Designing a minibinder against the N-terminal domain of RsbRD

The surface that the binder covered was mostly helical, with acidic and basic side chains set among aromatic and aliphatic ones. It belonged to a bacterial protein containing the N-terminal domain of the RsbT co-antagonist RsbRD. All structures and binding effects described here were calculated, and only experiments could confirm them.

Target sequence: MWGLWRTGAGSAEPSHKGAETMVLSNKLVALIERNADQLTKRWLDIVRTHENTPTYHTYDEDKLYDRAFSVYSQLGKWLSAASTSEEVKTIYTELGGQRRKEGFKISELLEALLITRQVLWTKVESEGLLDTALHLNQALELNDRISAFFDRCAVYAAQVYESESP

Starting binder, 86 residues: GSEQAQAEILREIADDLQSNYGFFLSPDDMRELYAVLRAAVPKHYAEAVARIGGGDPEAVRKAASRAVRKEVRQAVFDVLMRERDQ

Computed backbone of the complex, before any changes:
């Protein structure tokens, strides 16, 4: 179920160029993880003022920090887990339930997830890592993995919000 | 008292640590991080009392909690960087 958009792509053995692309993609992930504190602070600045995330404006900042930090600092583990694991479905279902209980609307959660991606890609762009055809191809491969991860998060969270439980 | 307030900080941050990181860290890593947390709470609570004074207990709790979270976040980062090639 997880990784529906990406499960078919993972069956082929990498060619020589594919192996080089995977190595640089892992380096991009490591760049994000190394900068998790900076990225989390940027994410906070945005969600605490964004018109579509009003509940985030007054929610406990330290808890918000910890949540975004756990995503950026563990990006590689999240991306690896997102492709196939029933445990990942359980985690995102429980996370959606927690956000609902905390008073976040589904539209706010989805906006916060979009902002998480935006901050990530602004960092990649600012490092000049989209300036060559090779780097662009590697960034697109990473974007496919990141999109699959965040799209599944959104689906499972939305399913919880649609449940009849208060 | 002071011990109850420290226990509340410990419990809150321990719960957050488990929910935010426990899925992706080994039991040994989590035990290491809990040890860091347990040592950090009394240290930062005492520092916050010394800096702020006893007249605003909630300000002391919030300051101690913030300092503990910062130290624990650094410890989590260090563990993740150590373990990333595994």
């Amino acid at each position: 179920m997880w990784g529906l958009w990406r499960t078919g792509a993972g069956s082929a053995e990498p060619s020589h160029k594919g192996a080089e692309t995977m190595v640089l993609s892992n380096k991009l992930v490591a760049l994000i993880e190394r900068n998790a504190d900076q990225l989390t602070k940027r994410w906070l600045d945005i969600v605490r003022t964004h018109e579509n995330t009003p509940t985030y404006h007054t929610y406990d900042e330290d808890k918000l920090y910890d949540r975004a930090f756990s995503v950026y600092s563990q990006l590689g583990k999240w991306l690896s887990a997102a492709s196939t694991s029933e445990e990942v479905k359980t985690i995102y279902t429980e996370l959606g339930g927690q956000r609902r209980k905390e008073g976040f609307k589904i539209s706010e959660l989805l906006e916060a997830l979009l902002i998480t991606r935006q901050v990530l890609w602004t960092k990649v762009e600012s490092e000049g890592l989209l300036d060559t055809a090779l780097h662009l191809n590697q960034a697109l491969e990473l974007n496919d993995r990141i999109s699959a991860f965040f799209d599944r998060c959104a689906v499972y969270a939305a399913q919880v919000y649609e449940s009849e439980s208060p | 008292g002071s011990e109850q307030a420290q226990a509340e900080i410990l419990r809150e941050i321990a719960d957050d640590l488990q929910s935010n990181y426990g899925f992706f860290l080994s039991p040994d890593d989590m035990r290491e991080l809990y040890a860091v947390l347990r040592a950090a709470v009394p240290k930062h609570y005492a520092e916050a009392v010394a800096r702020i004074g006893g007249g605003d207990p909630e300000a002391v709790r919030k300051a101690a909690s913030r300092a503990v979270r910062k130290e624990v976040r650094q410890a989590v980062f260090d563990v993740l960087m150590r373990e990333r090639d595994q």

The binder made contact chiefly through its first and third helices. From helix 1, Tyr21, Phe23 and Phe24 lay against target residues including Gln74, Trp78 and Ile91. From helix 3, Arg66, Arg69 and Arg73 faced the target's Asp62 and Asp66, while Phe77 and Leu80 added nonpolar contacts. Each mutant was made from the best design so far, the incumbent, and compared with it. Mutations always refer to the binder.

F23R, in helix 1, gave a far better predicted binder and became the incumbent. Arginine rested on the target's Ile91 as phenylalanine had, which its long aliphatic stem allows. Elsewhere, binder Asp16 gained a salt bridge to target Lys63 and binder Asn20 met target Ser70, although binder Arg69 came near the like charge of Lys63. The gain may have involved a resettling of the interface, since the contact at position 23 alone did not explain it.

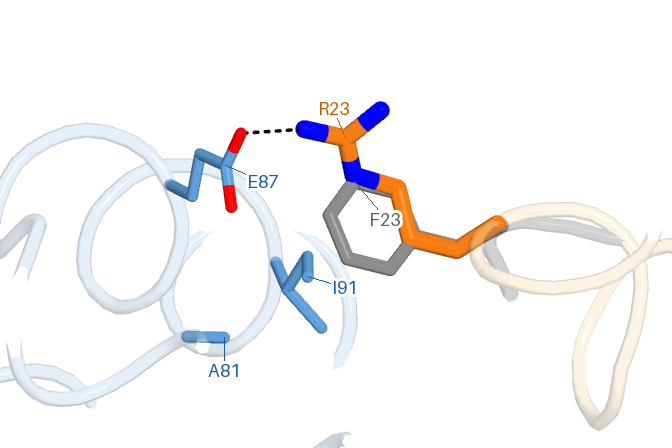
F23R beside target Ala81, Glu87 and Ile91, with the old side chain in gray, the new one in orange and target residues in blue. The close-ups each come from a single predicted structure, whose polar contacts are dashed; some don't hold up in repeat predictions, and the text doesn't count them.

E83Q, in helix 3, was disfavored by the calculation. Glutamate had formed a salt bridge with target Lys77, whereas glutamine offered a neutral hydrogen bond, and binder Phe77 also lost touch with target Arg34. The side chains are similar in shape, so the missing charge was the likely cause.

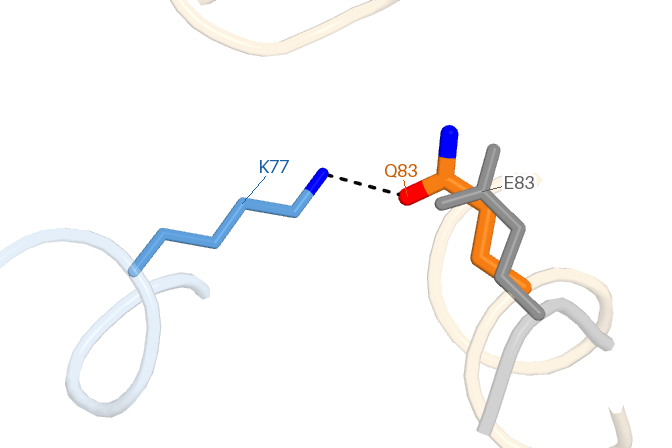
E83Q with target Lys77.

R84Q, in the loop after helix 3, produced a poorer predicted binder. Arginine had lain against target Ala30 and paired with Glu33, despite the nearby positive charge of Arg34. Glutamine kept only a hydrogen bond to Glu33, and binder Phe77 again left Arg34. The lost attraction apparently outweighed any relief from repulsion.

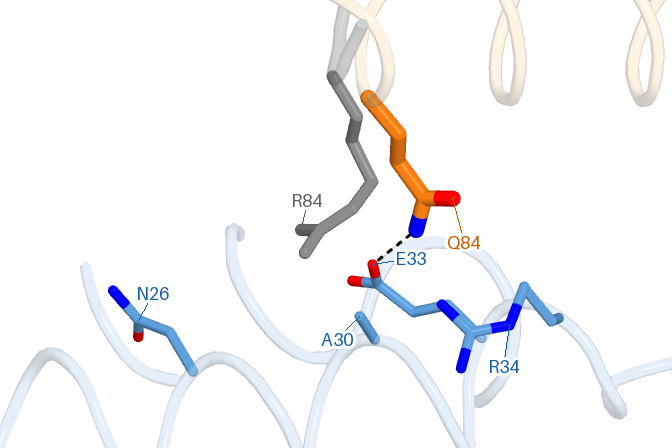
R84Q with target Asn26, Ala30, Glu33 and Arg34.

S19E, in helix 1, was predicted to be helpful and was carried forward. Serine had made no lasting contact with the target. The longer, negatively charged glutamate reached target Arg99 and formed a salt bridge, which probably accounted for the improvement.

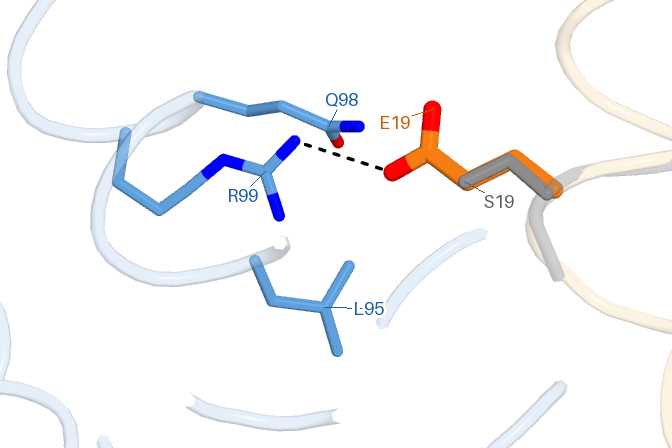
S19E with target Leu95, Gln98 and Arg99.

E19H was predicted to be harmful, so glutamate stayed. Histidine lost the bridge to target Arg99 and found no other stable partner. Like serine, it lacks a negative charge, which supported the idea that this position benefited from an acid.

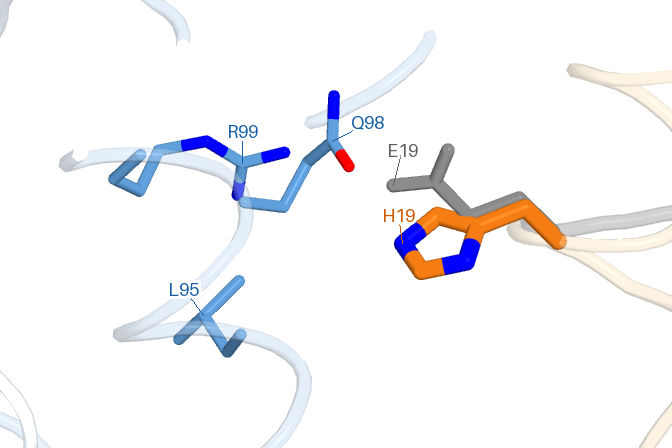
E19H with target Leu95, Gln98 and Arg99.

The calculation disfavored M81E, in helix 3. Methionine had rested against target Glu33 and Arg34, but glutamate held on to neither. Binder Phe77 also came away from target Arg34 and Phe69, and binder Arg84 from target Ala30. An acid beside Glu33 may have been repelled, loosening this end of the interface.

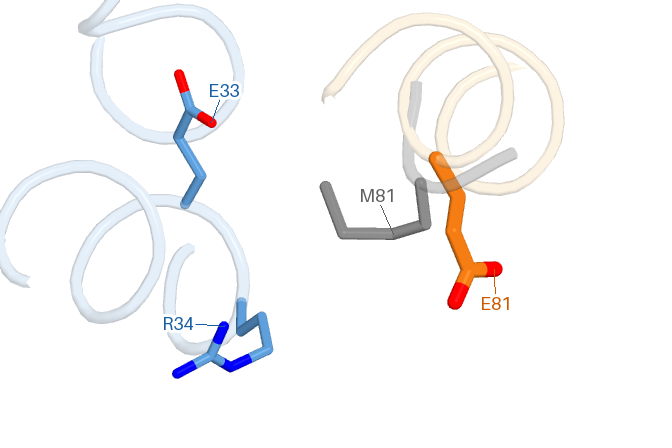
M81E with target Glu33 and Arg34.

R73A, also in helix 3, made a far poorer predicted binder. Arginine had packed against target Tyr65 and Phe69 while forming a salt bridge with Asp66. Alanine has neither the reach nor the charge for these roles, and the mutant could not be placed reliably on the target.

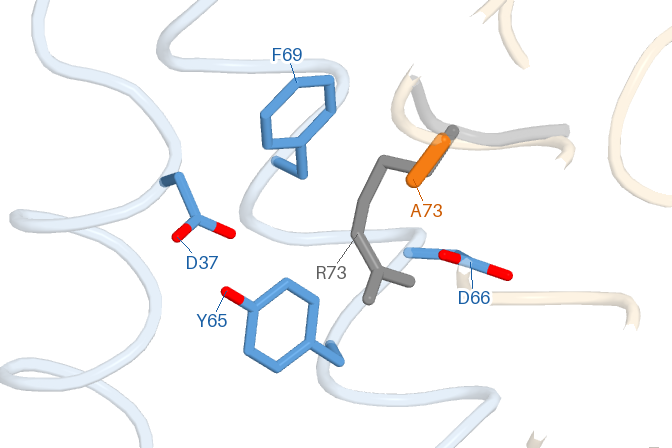
R73A, overlaid on the incumbent's pose, with target Asp37, Tyr65, Asp66 and Phe69.

D16Y, in helix 1, was strongly disfavored by the calculation. Aspartate had paired with target Lys63, while tyrosine instead lay against target Asp66 and hydrogen-bonded to its backbone. Binder Glu19 lost its bridge to target Arg99, binder Arg69 stopped packing on target Asp62, and binder Glu12 moved away from target Asp60. The bulky ring probably disturbed the surrounding fit, at a cost its new contacts could not repay.

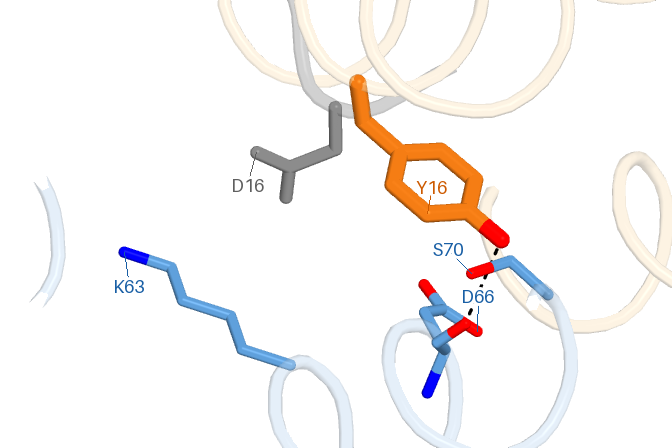
D16Y with target Lys63, Asp66 and Ser70.

F24Y, in helix 1, was predicted to be harmless but brought no gain, and the incumbent stood. Phenylalanine had touched target Gln74, Lys77, Trp78 and Ala81, and tyrosine kept all but Gln74. The patch seemed to accept either ring, with no benefit from the hydroxyl.

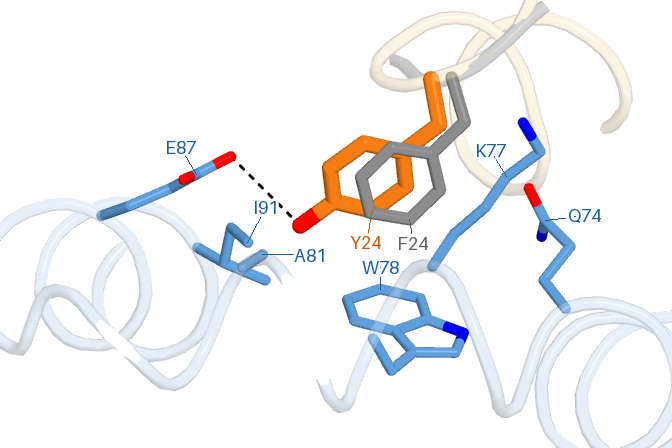
F24Y with target Gln74, Lys77, Trp78, Ala81, Glu87 and Ile91.

E12P, earlier in the same helix, left predicted binding about the same and was not kept. Glutamate had bridged to target Lys63 but also sat near the like-charged Asp60. Proline did neither, while binder Asp16 gained packing against Lys63. Losing an attraction and a repulsion together may have evened out. Proline usually strains a helix, yet no net penalty appeared here.

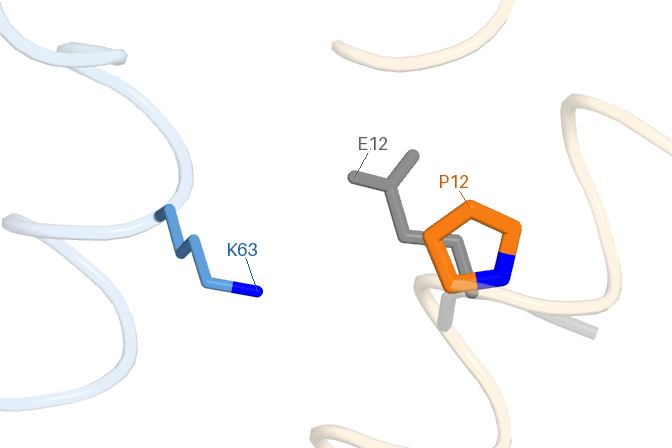
E12P with target Lys63.

R69E, in helix 3, was predicted to be very harmful. Arginine had leaned on target Asp62 and paired with Asp66, though it lay close to Lys63. With glutamate, no trustworthy bound arrangement emerged. Reversing the charge presumably set acid against acid, and the nearby lysine did not compensate.

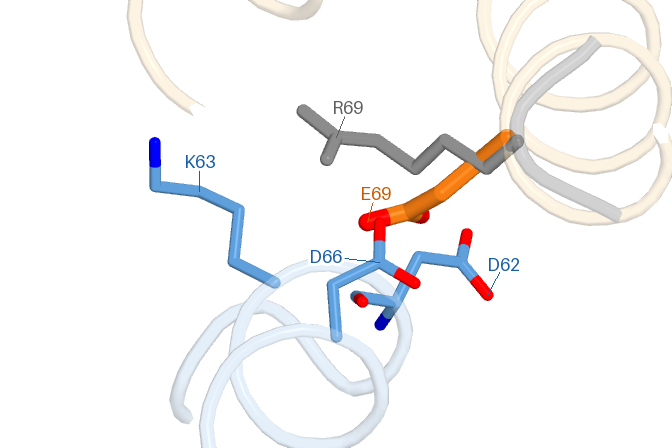
R69E, overlaid on the incumbent's pose, with target Asp62, Lys63 and Asp66.

The calculation was essentially indifferent to R84K, and arginine was retained. Lysine preserved the salt bridge to target Glu33 and packed against that residue in place of Ala30. Set beside the glutamine mutant, this suggested that positive charge mattered more than the exact shape of the side chain.

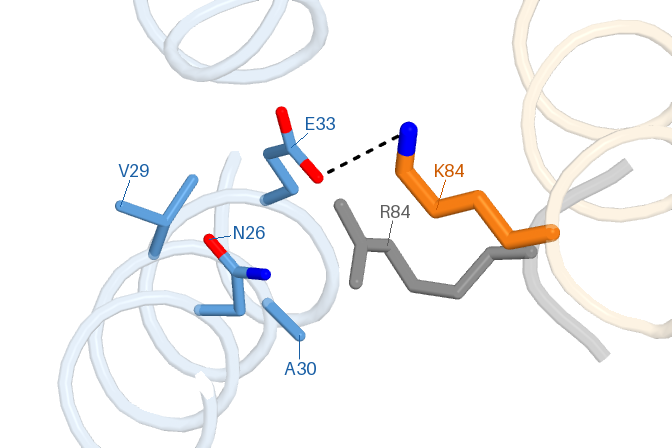
R84K with target Asn26, Val29, Ala30 and Glu33.

A39S, in helix 2, was predicted to be neutral and was not adopted. Neither alanine nor serine engaged the target, so a small change in polarity had little apparent way to affect the interface.

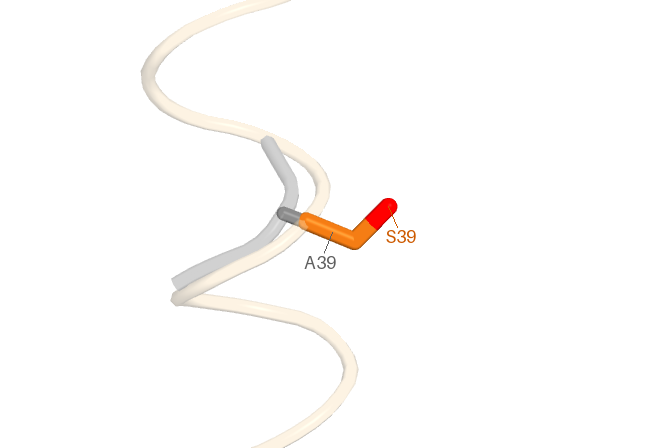
A39S, with no target residue near enough to be drawn.

F77M, in helix 3, gave a better predicted binder and became the incumbent. Phenylalanine had touched target Arg34 and Phe69. Methionine kept only Phe69, and binder Arg84 lost its contact with target Ala30. A flexible side chain may have fitted against Phe69 more comfortably than a rigid ring, but the contacts themselves did not explain the gain.

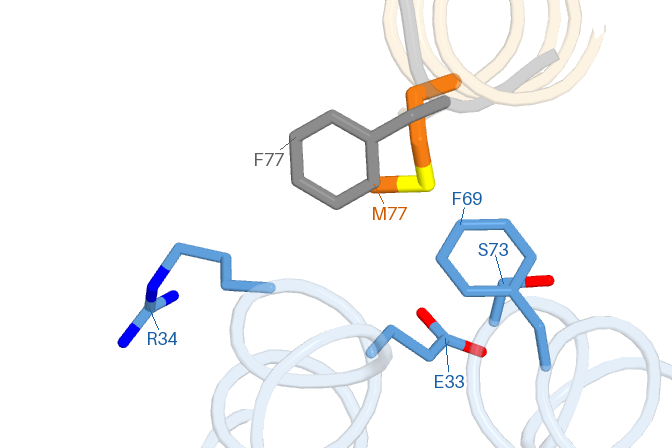
F77M with target Glu33, Arg34, Phe69 and Ser73.

N20G, in helix 1, was disfavored by the calculation. Asparagine had packed against target Ser70, and glycine replaced that contact with a backbone hydrogen bond to target Gln74. Removing the side chain probably cost some surface fit, and glycine also tends to destabilize helices.

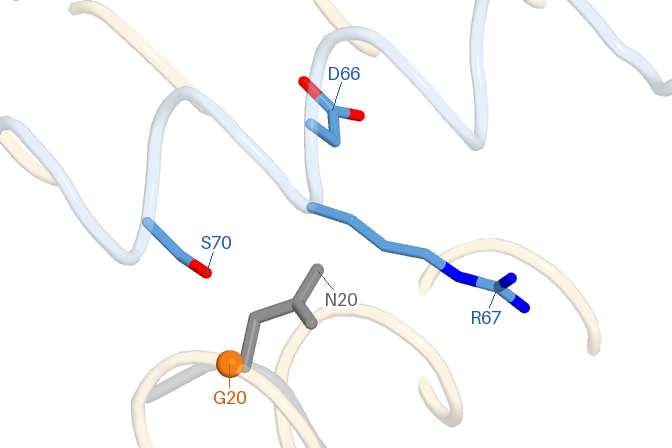
N20G with target Asp66, Arg67 and Ser70.

R73N yielded a much poorer predicted binder. Where arginine had spanned target Tyr65, Phe69 and Asp66, the asparagine mutant had no dependable docked position. Together with the alanine result, this suggested that polarity alone could not replace a long, positive side chain, although neither mutant separated length from charge.

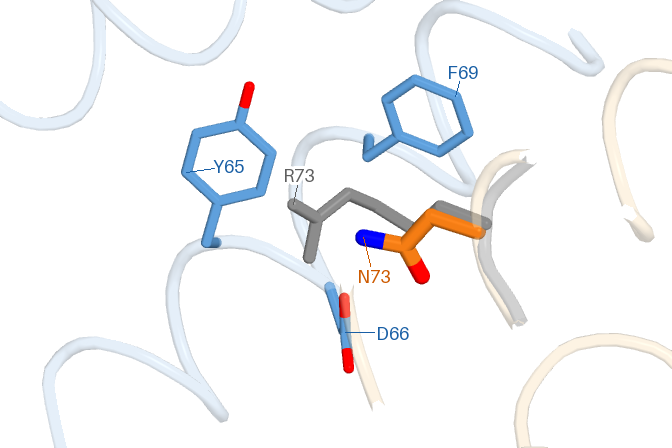
R73N, overlaid on the incumbent's pose, with target Tyr65, Asp66 and Phe69.

R84A was predicted to be harmful. In the incumbent, arginine both packed against target Glu33 and formed a salt bridge with it, whereas alanine made no persistent contact. This agreed with the glutamine and lysine mutants in pointing to a preference for a basic residue.

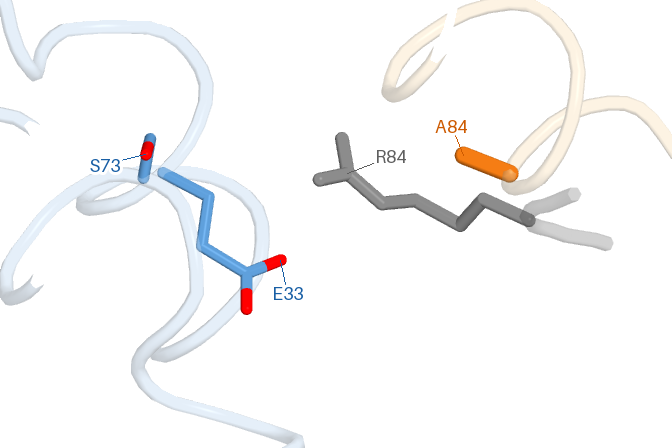
R84A with target Glu33 and Ser73.

The best design overall carried S19E+F23R+F77M and was a far better predicted binder than the start, with a confidently modelled interface. In that model, binder Arg23 also formed a salt bridge with target Glu94, and binder Glu19 packed against target Leu95.

Final binder: GSEQAQAEILREIADDLQENYGRFLSPDDMRELYAVLRAAVPKHYAEAVARIGGGDPEAVRKAASRAVRKEVRQAVMDVLMRERDQ

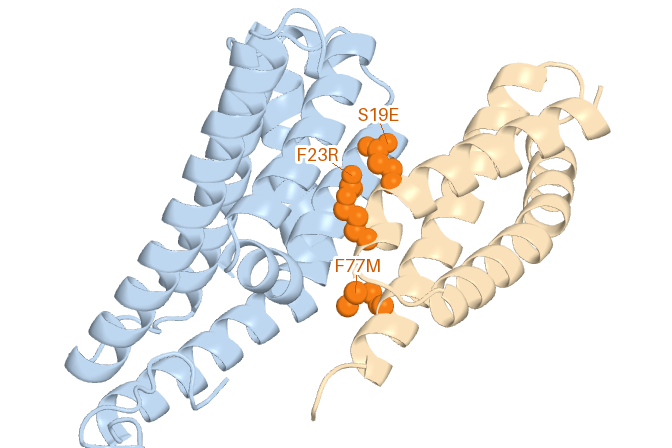
The whole final complex, with the target in pale blue, the binder in pale orange and the side chains that differ from the start as orange spheres.

For this target, the predictions favored complementary charges arranged around nonpolar contacts. Binder Arg69 and Arg73 appeared central, both pairing with target Asp66, and Arg73 also covering Tyr65 and Phe69. Arginine was strongly preferred to phenylalanine at position 23, near target Ile91 and Glu94, and either arginine or lysine suited position 84, opposite Glu33. Acids were favored at binder positions 16, 19 and 83, facing target Lys63, Arg99 and Lys77 respectively.

Among the uncharged contacts, the predictions accepted phenylalanine or tyrosine at binder position 24, against target Trp78. They preferred methionine to phenylalanine at 77, methionine to glutamate at 81, and asparagine to glycine at 20. Positions 12 and 39 tolerated the substitutions tried, while Tyr21, Arg66 and Leu80 touched the target but were never varied. Above all, the predictions argued against a short, neutral residue at 73, an acid at 69 and a bulky ring at 16, and more moderately against removing the charge at 19, 83 or 84.